Designing a minibinder for a Streptomyces tyrosine phosphatase

The binder covers a surface made mostly of loops, with aromatic side chains, acidic side chains and glycines, on the low molecular weight protein-tyrosine-phosphatase of Streptomyces coelicolor. All structures and binding outcomes here are computational estimates, and none has been measured.

Target sequence: MTYRVCFVCTGNICRSPMAEAVFRARVEDAGLGHLVEADSAGTGGWHEGEGADPRTEAVLADHGYGLDHAARQFQQSWFSRLDLVVALDAGHLRALRRLAPTERDAAKVRLLRSYDPAVAGGDLDVPDPYYGGRDGFEECLEMVEAASTGLLAAVREQVEGRAA

Starting binder, 69 residues: RKRRPTEAELREIDALFEEKKRVVEAAGSPRAAVIIQGVEEDQEKVRHLEGRKPEDIKETIRARIRKYQ

Predicted starting complex, target first:
């Protein structure tokens, strides 16, 4: 029985694969790989079957993360098997909650940056780096890394509570 | 510096989006309609996108066009 986390952005080639790679590394480093699974998807299907954006791959590789990825569109039926659905921005959050078949499933959808303790009352969006330069992808990684610390703590608490 | 692209910049960007749609259609993918829908949504989004250099927008589109050539 594993705790399943899915990161969701629009195209599933930039932000959400980056979040998946970072979080998976944190889960493994914490020794939780047997209890926690991470994947990612997009609200749109435009890139289905494509690998991650080369700029996403480059930034991850430069910082020591691995990723093996093929883009997929998030499906309504997946809510039943997921424990947490992590939206990269407010637009993703609203779209996923509207897609959720029940209020219990909608409650599974949370903003990534809501887990960043340093972002108190501020902007919780991870900006789309797609039409930007290299710096936008580096900034995306920084936001993802900062939020992943708090996210790991929250997920650890959930899996330890389940074991109890 | 939160500015939007000028009309001249938008004309250049629109031309690249039109080329991307043509290249996607010519590639013959069974997913062409879905991909083109995404291109058209991006074309509209970019008209209102602030804080992006037009050169970065254009190069992003060109890189995608090169994937189909």
């Amino acid at each position: 029985m594993t705790y399943r986390v899915c990161f969701v952005c629009t195209g599933n080639i930039c932000r959400s694969p980056m979040a998946e790679a970072v979080f998976r590394a944190r889960v493994e480093d914490a020794g939780l790989g047997h209890l926690v699974e991470a994947d990612s998807a997009g609200t749109g299907g435009w890139h289905e079957g494509e690998g991650a954006d080369p700029r996403t791959e480059a930034v991850l590789a430069d910082h020591g993360y691995g990723l093996d990825h093929a883009a997929r569109q998030f499906q309504q039926s997946w809510f039943s098997r997921l424990d947490l659905v992590v939206a990269l921005d407010a637009g993703h959050l609203r779209a996923l909650r509207r897609l959720a078949p029940t209020e219990r499933d909608a409650a599974k959808v949370r903003l990534l940056r809501s887990y960043d303790p340093a972002v108190a009352g501020g902007d919780l969006d991870v900006p789309d780096p797609y039409y930007g330069g290299r710096d936008g992808f580096e900034e995306c990684l920084e936001m993802v890394e900062a939020a992943s610390t708090g996210l790991l703590a929250a997920v650890r608490e959930q899996v330890e509570g389940r074991a109890a | 510096r939160k500015r939007r692209p000028t009309e001249a910049e938008l004309r250049e960007i629109d031309a690249l989006f039109e080329e991307k749609k043509r290249v996607v259609e010519a590639a013959g993918s069974p997913r062409a309609a879905v991909i083109i829908q995404g291109v058209e949504e991006d074309q509209e989004k970019v008209r209102h996108l602030e804080g992006r250099k037009p050169e970065d927008i254009k190069e992003t589109i060109r890189a995608r066009i090169r994937k189909y050539q």

Each design changes the parent sequence, meaning the best binder so far, and is compared with it. Changes are kept only when predicted affinity rises.

Q: What happens with V34A and K45E in binder helix 2 and R64Q in helix 3?

A: Predicted affinity falls sharply. In the parent sequence, Val34 rests against target Trp46, Lys45 pairs with target Asp128, and Arg64 forms salt bridges with target Glu50 and Asp53. The new design has no reliable placement. Repulsion between binder Glu45 and target Asp128 is plausible, but no change is tested alone.

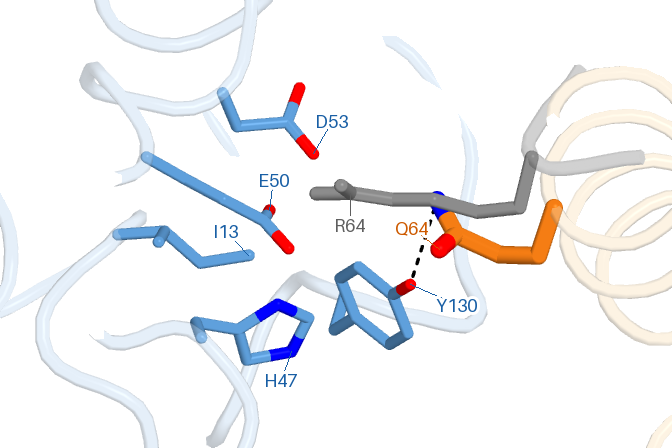
R64Q is shown with target His47, Glu50, Asp53 and Tyr130, the old side chain gray, the new one orange and target residues blue. In every panel, a dashed line is a polar contact in that particular model; some don't hold up in repeat predictions, and the text doesn't count them.

Q: How does K45Y fare with R52Y, in a binder loop, and D56T, in helix 3?

A: The calculation slightly disfavors this design. Binder Tyr45 replaces the salt bridge to target Asp128 with a hydrogen bond, while binder Tyr52 keeps a bond to that residue's backbone and adds packing against target Tyr131 and Gly132. Binder Thr56 lacks aspartate's bond to the target Gly133 backbone, and binder Thr60 loses its bonds to target Arg55 and Tyr130. These polar losses may outweigh the gains.

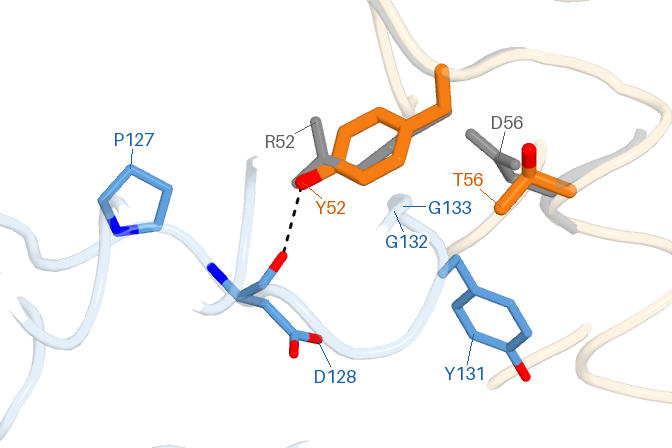
R52Y and D56T are shown with target Asp128, Tyr131, Gly132 and Gly133.

Q: What about K45Y with R52F?

A: Predicted affinity rises, and both changes enter the parent sequence. Binder Tyr45 hydrogen-bonds to target Asp128 and, like the lysine, lies against target Tyr131. Binder Phe52 trades arginine's backbone bond for packing against target Tyr131 and Gly132. Aromatic rings may suit the surroundings of this target tyrosine, though the design does not separate their contributions.

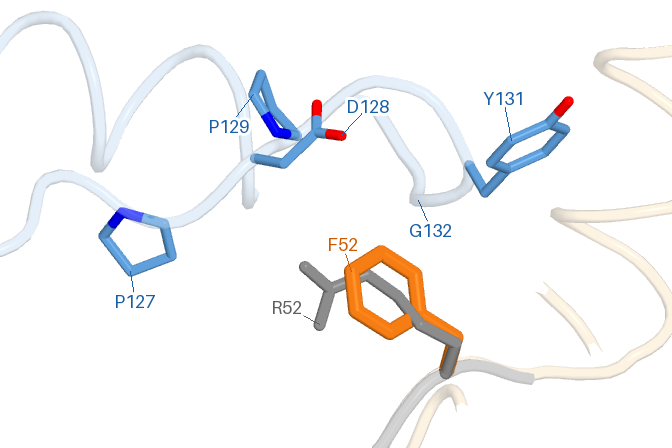
R52F is shown with target Asp128, Pro129, Tyr131 and Gly132.

Q: What follows from K20L in helix 1, E50L in a binder loop, and R64Q?

A: The set is predicted to improve binding and is carried forward. Neither leucine holds a steady target contact. Binder Gln64 gives up arginine's salt bridges but keeps the hydrogen bond to target Tyr130, and binder Lys67 now pairs with target Glu50. Binder Ile35 and Val39 replace Val34 against target Trp46, so the benefit may come from rearranged packing. R64Q is evidently tolerable in this setting.

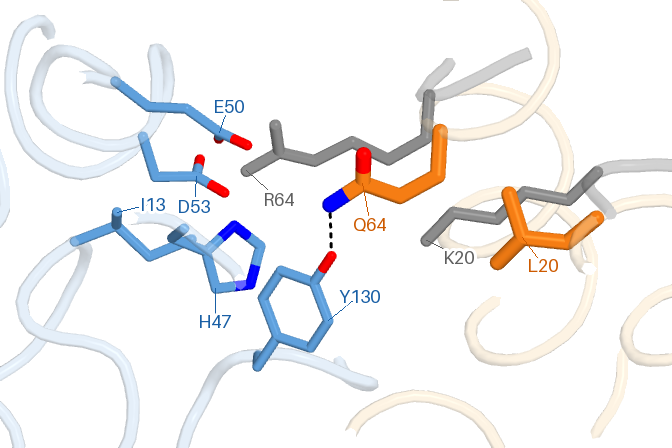
R64Q and K20L are shown with target His47, Glu50, Asp53 and Tyr130.

Q: What does D42V, in helix 2, do alone?

A: Predicted affinity decreases greatly. Binder Asp42 touches target Trp46 and Tyr131 and hydrogen-bonds to the latter; with valine, the model finds no convincing complex. Valine's branched, nonpolar side chain cannot make that bond, which suggests that a precisely placed polar group matters here.

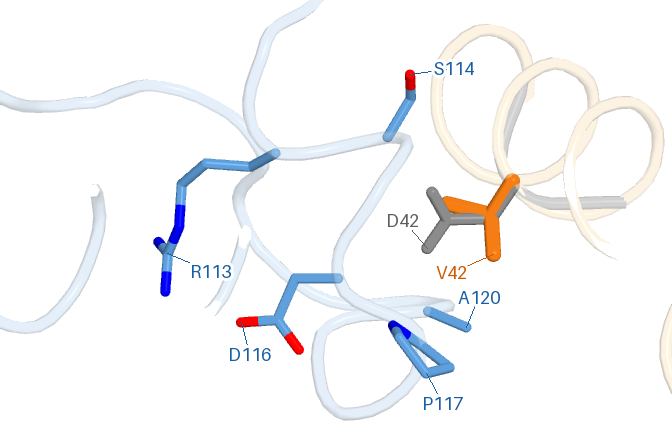
D42V is shown with the old binder laid onto the new pose, alongside target Arg113, Ser114, Asp116 and Pro117.

Q: How does the reversal F52R compare?

A: Predicted affinity is essentially unchanged, and the parent sequence keeps Phe52. Arginine exchanges packing against target Tyr131 and Gly132 for a hydrogen bond to the target Asp128 backbone. The two arrangements seem comparable, suggesting that K45Y supplies more of the earlier paired gain.

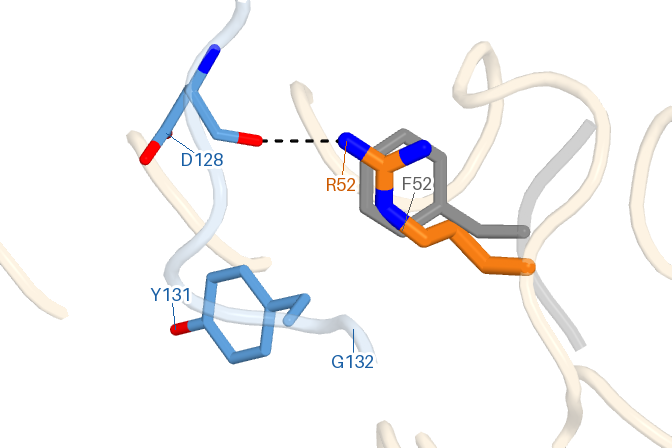
F52R is shown with target Asp128, Tyr131 and Gly132.

Q: What happens with D56G and T60W, both in helix 3?

A: They are predicted to impair binding severely. In the parent sequence, Asp56 touches target Gly132, while Thr60 fits against target Tyr130 and Tyr131 and bonds to the former's backbone. No dependable pose remains. Tryptophan may be too bulky, and glycine may loosen the helix.

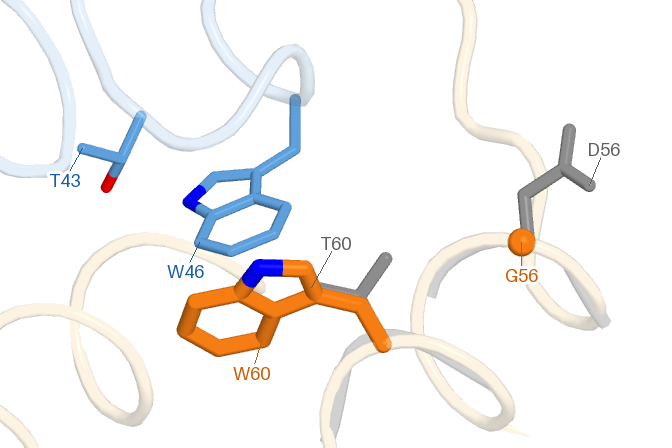
T60W and D56G are shown with the old binder laid onto the new pose, alongside target Thr43 and Trp46.

Q: What is the effect of R31E, in a loop, with G38H, in helix 2?

A: The calculation strongly disfavors the pair. Binder Glu31 loses arginine's hydrogen bond to the target Gly45 backbone. Binder His38 lies against and hydrogen-bonds to target Trp46, which glycine only grazes, but binder Ile35 and Val39 leave that ring and binder Tyr45 loses its bond to target Asp128. Crowding by histidine could contribute, as could the lost bonds.

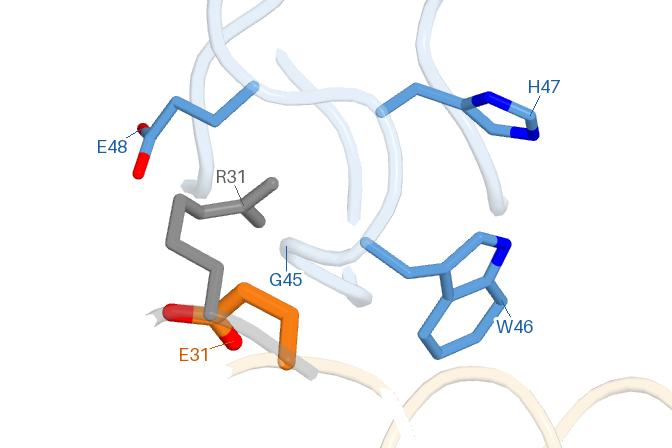
R31E is shown with target Gly45, Trp46, His47 and Glu48.

Q: And E25L, in helix 1?

A: Predicted affinity increases slightly, so Leu25 joins the parent sequence. Neither side chain contacts the target steadily, leaving the gain without a direct explanation. Binder Leu20 and Gln64 now touch target Trp46, so the effect may be indirect.

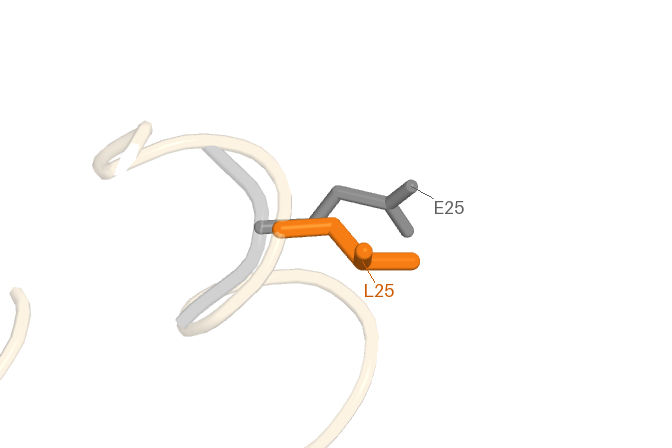
E25L is shown with no target residue close enough to draw.

Q: How do R31E, D42E and T60L fare together?

A: Predicted affinity falls steeply. Binder Arg31, Asp42 and Thr60 hydrogen-bond to target Gly45, Tyr131 and Tyr130 respectively, and their replacements yield no trustworthy pose. Disturbing any of these bonds could matter.

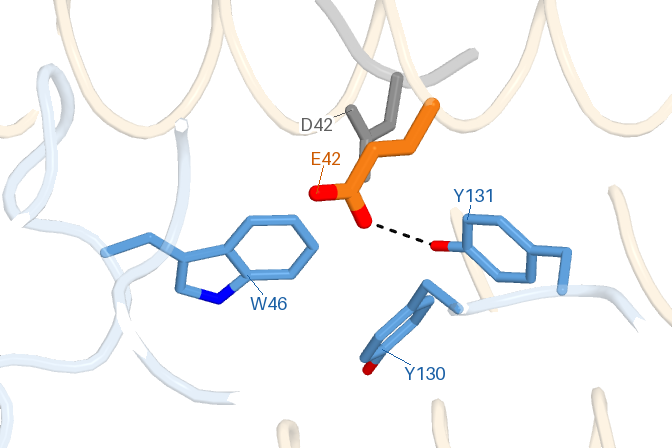
D42E is shown with target Trp46, Tyr130 and Tyr131.

Q: What about the loop changes R31H and F52Q?

A: There is a large decrease in predicted affinity. Binder His31 loses arginine's contacts with target Gly45 and Glu48, and binder Gln52 only brushes the surface that phenylalanine covers. Binder Leu20 and Ile35 also leave target Trp46. New hydrogen bonds elsewhere apparently do not compensate.

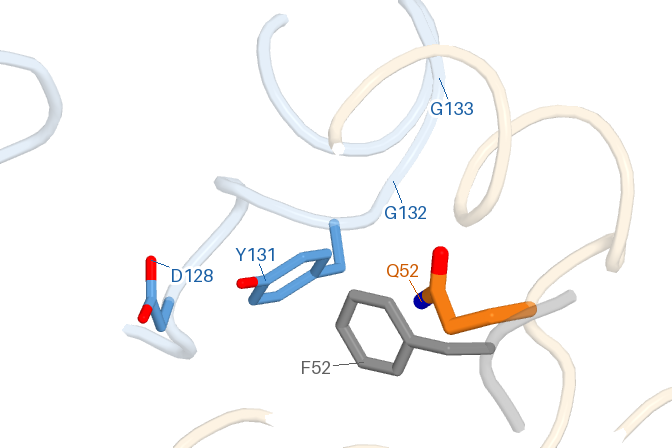
F52Q is shown with target Asp128, Tyr131, Gly132 and Gly133.

Q: What do I35W and Y45K do in helix 2?

A: They are strongly disfavored by the calculation. Binder Trp35 keeps isoleucine's contact with target Trp46 and adds a bond to its backbone, but binder Leu20 and Val39 lose that ring, perhaps through crowding. Binder Lys45 forms a salt bridge with target Asp128, yet lacks tyrosine's packing against target Tyr131 and sits near positively charged target Arg15.

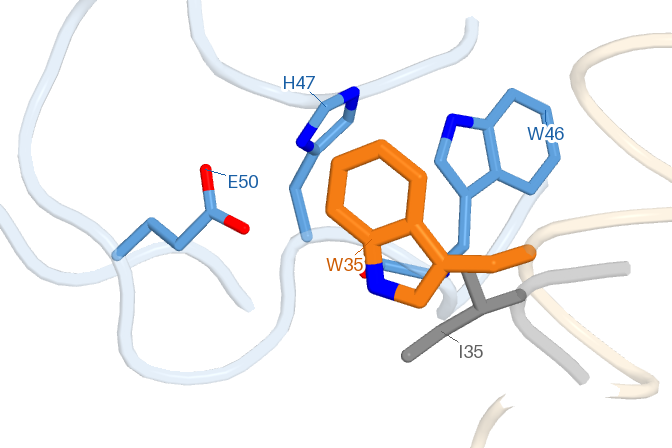
I35W is shown with target Trp46, His47 and Glu50.

Q: What follows from V34E in helix 2 and K67V in helix 3?

A: Predicted affinity falls greatly. Binder Val34's contact with target Gly45 and binder Lys67's salt bridge with target Glu50 disappear, and neither replacement holds a steady contact. The binder shifts and loses packing around target Trp46, suggesting that one or both positions help seat it.

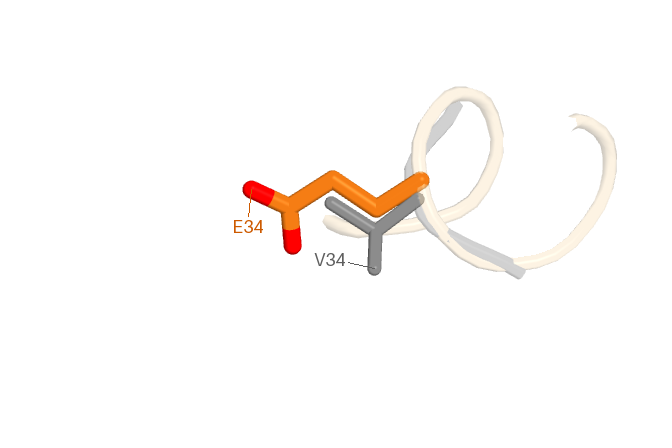
V34E is shown with the old binder laid onto the new pose and no target residue close enough to draw.

Q: How does R31E fare with T60E?

A: The pair is predicted to impair binding greatly. Binder Arg31 and Thr60 both bond to the target backbone, and with glutamates there the binder cannot be placed confidently. Losing either bond could matter, and added negative charge may suit this acidic surface poorly.

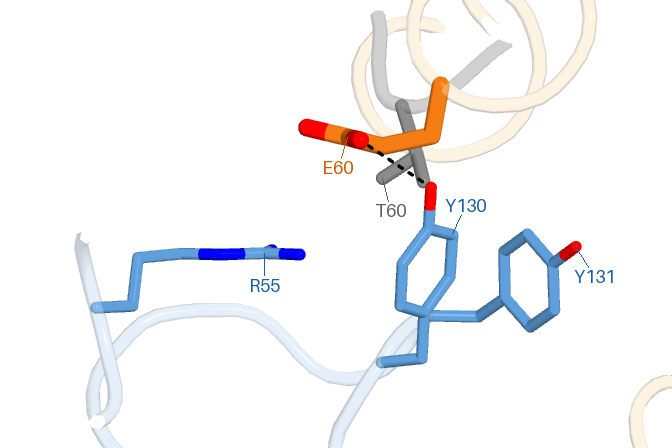
T60E is shown with target Arg55, Tyr130 and Tyr131.

The best design carries K20L, E25L, K45Y, E50L, R52F and R64Q. Its interface is confidently modelled, and its predicted affinity is far above that of the start.

Final sequence: RKRRPTEAELREIDALFEELKRVVLAAGSPRAAVIIQGVEEDQEYVRHLLGFKPEDIKETIRAQIRKYQ

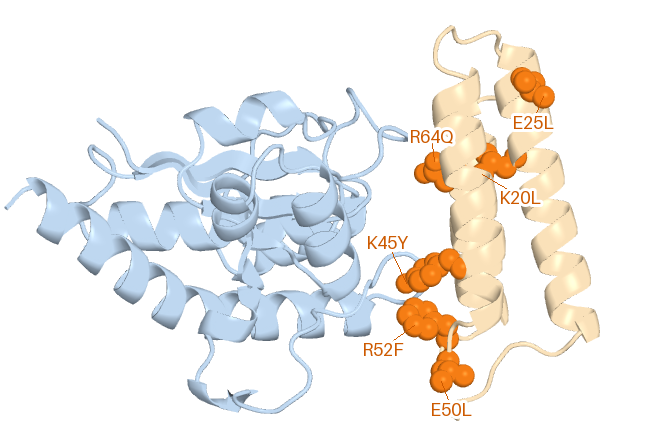
The final complex is shown with the target pale blue, the binder pale orange and side chains that differ from the start as orange spheres.

The predictions favor a binder that surrounds target Trp46 and Tyr131. Aliphatic binder residues Leu20, Ile35 and Val39 meet the tryptophan, while binder Phe17, Tyr45, Val46, Leu49 and Ile57 meet the tyrosine, with short, polar Asp42 touching both. Binder position 52 accepts phenylalanine or arginine. The favored binder also offers hydrogen bonds from Arg31, Tyr45, Thr60 and Gln64, and a positive Lys67 for target Glu50.

The predictions disfavor valine at binder position 42. On the less specific evidence of combined changes, they also argue against glutamate at binder positions 31, 34, 45 and 60, and against bulky rings at 35, 38 and 60.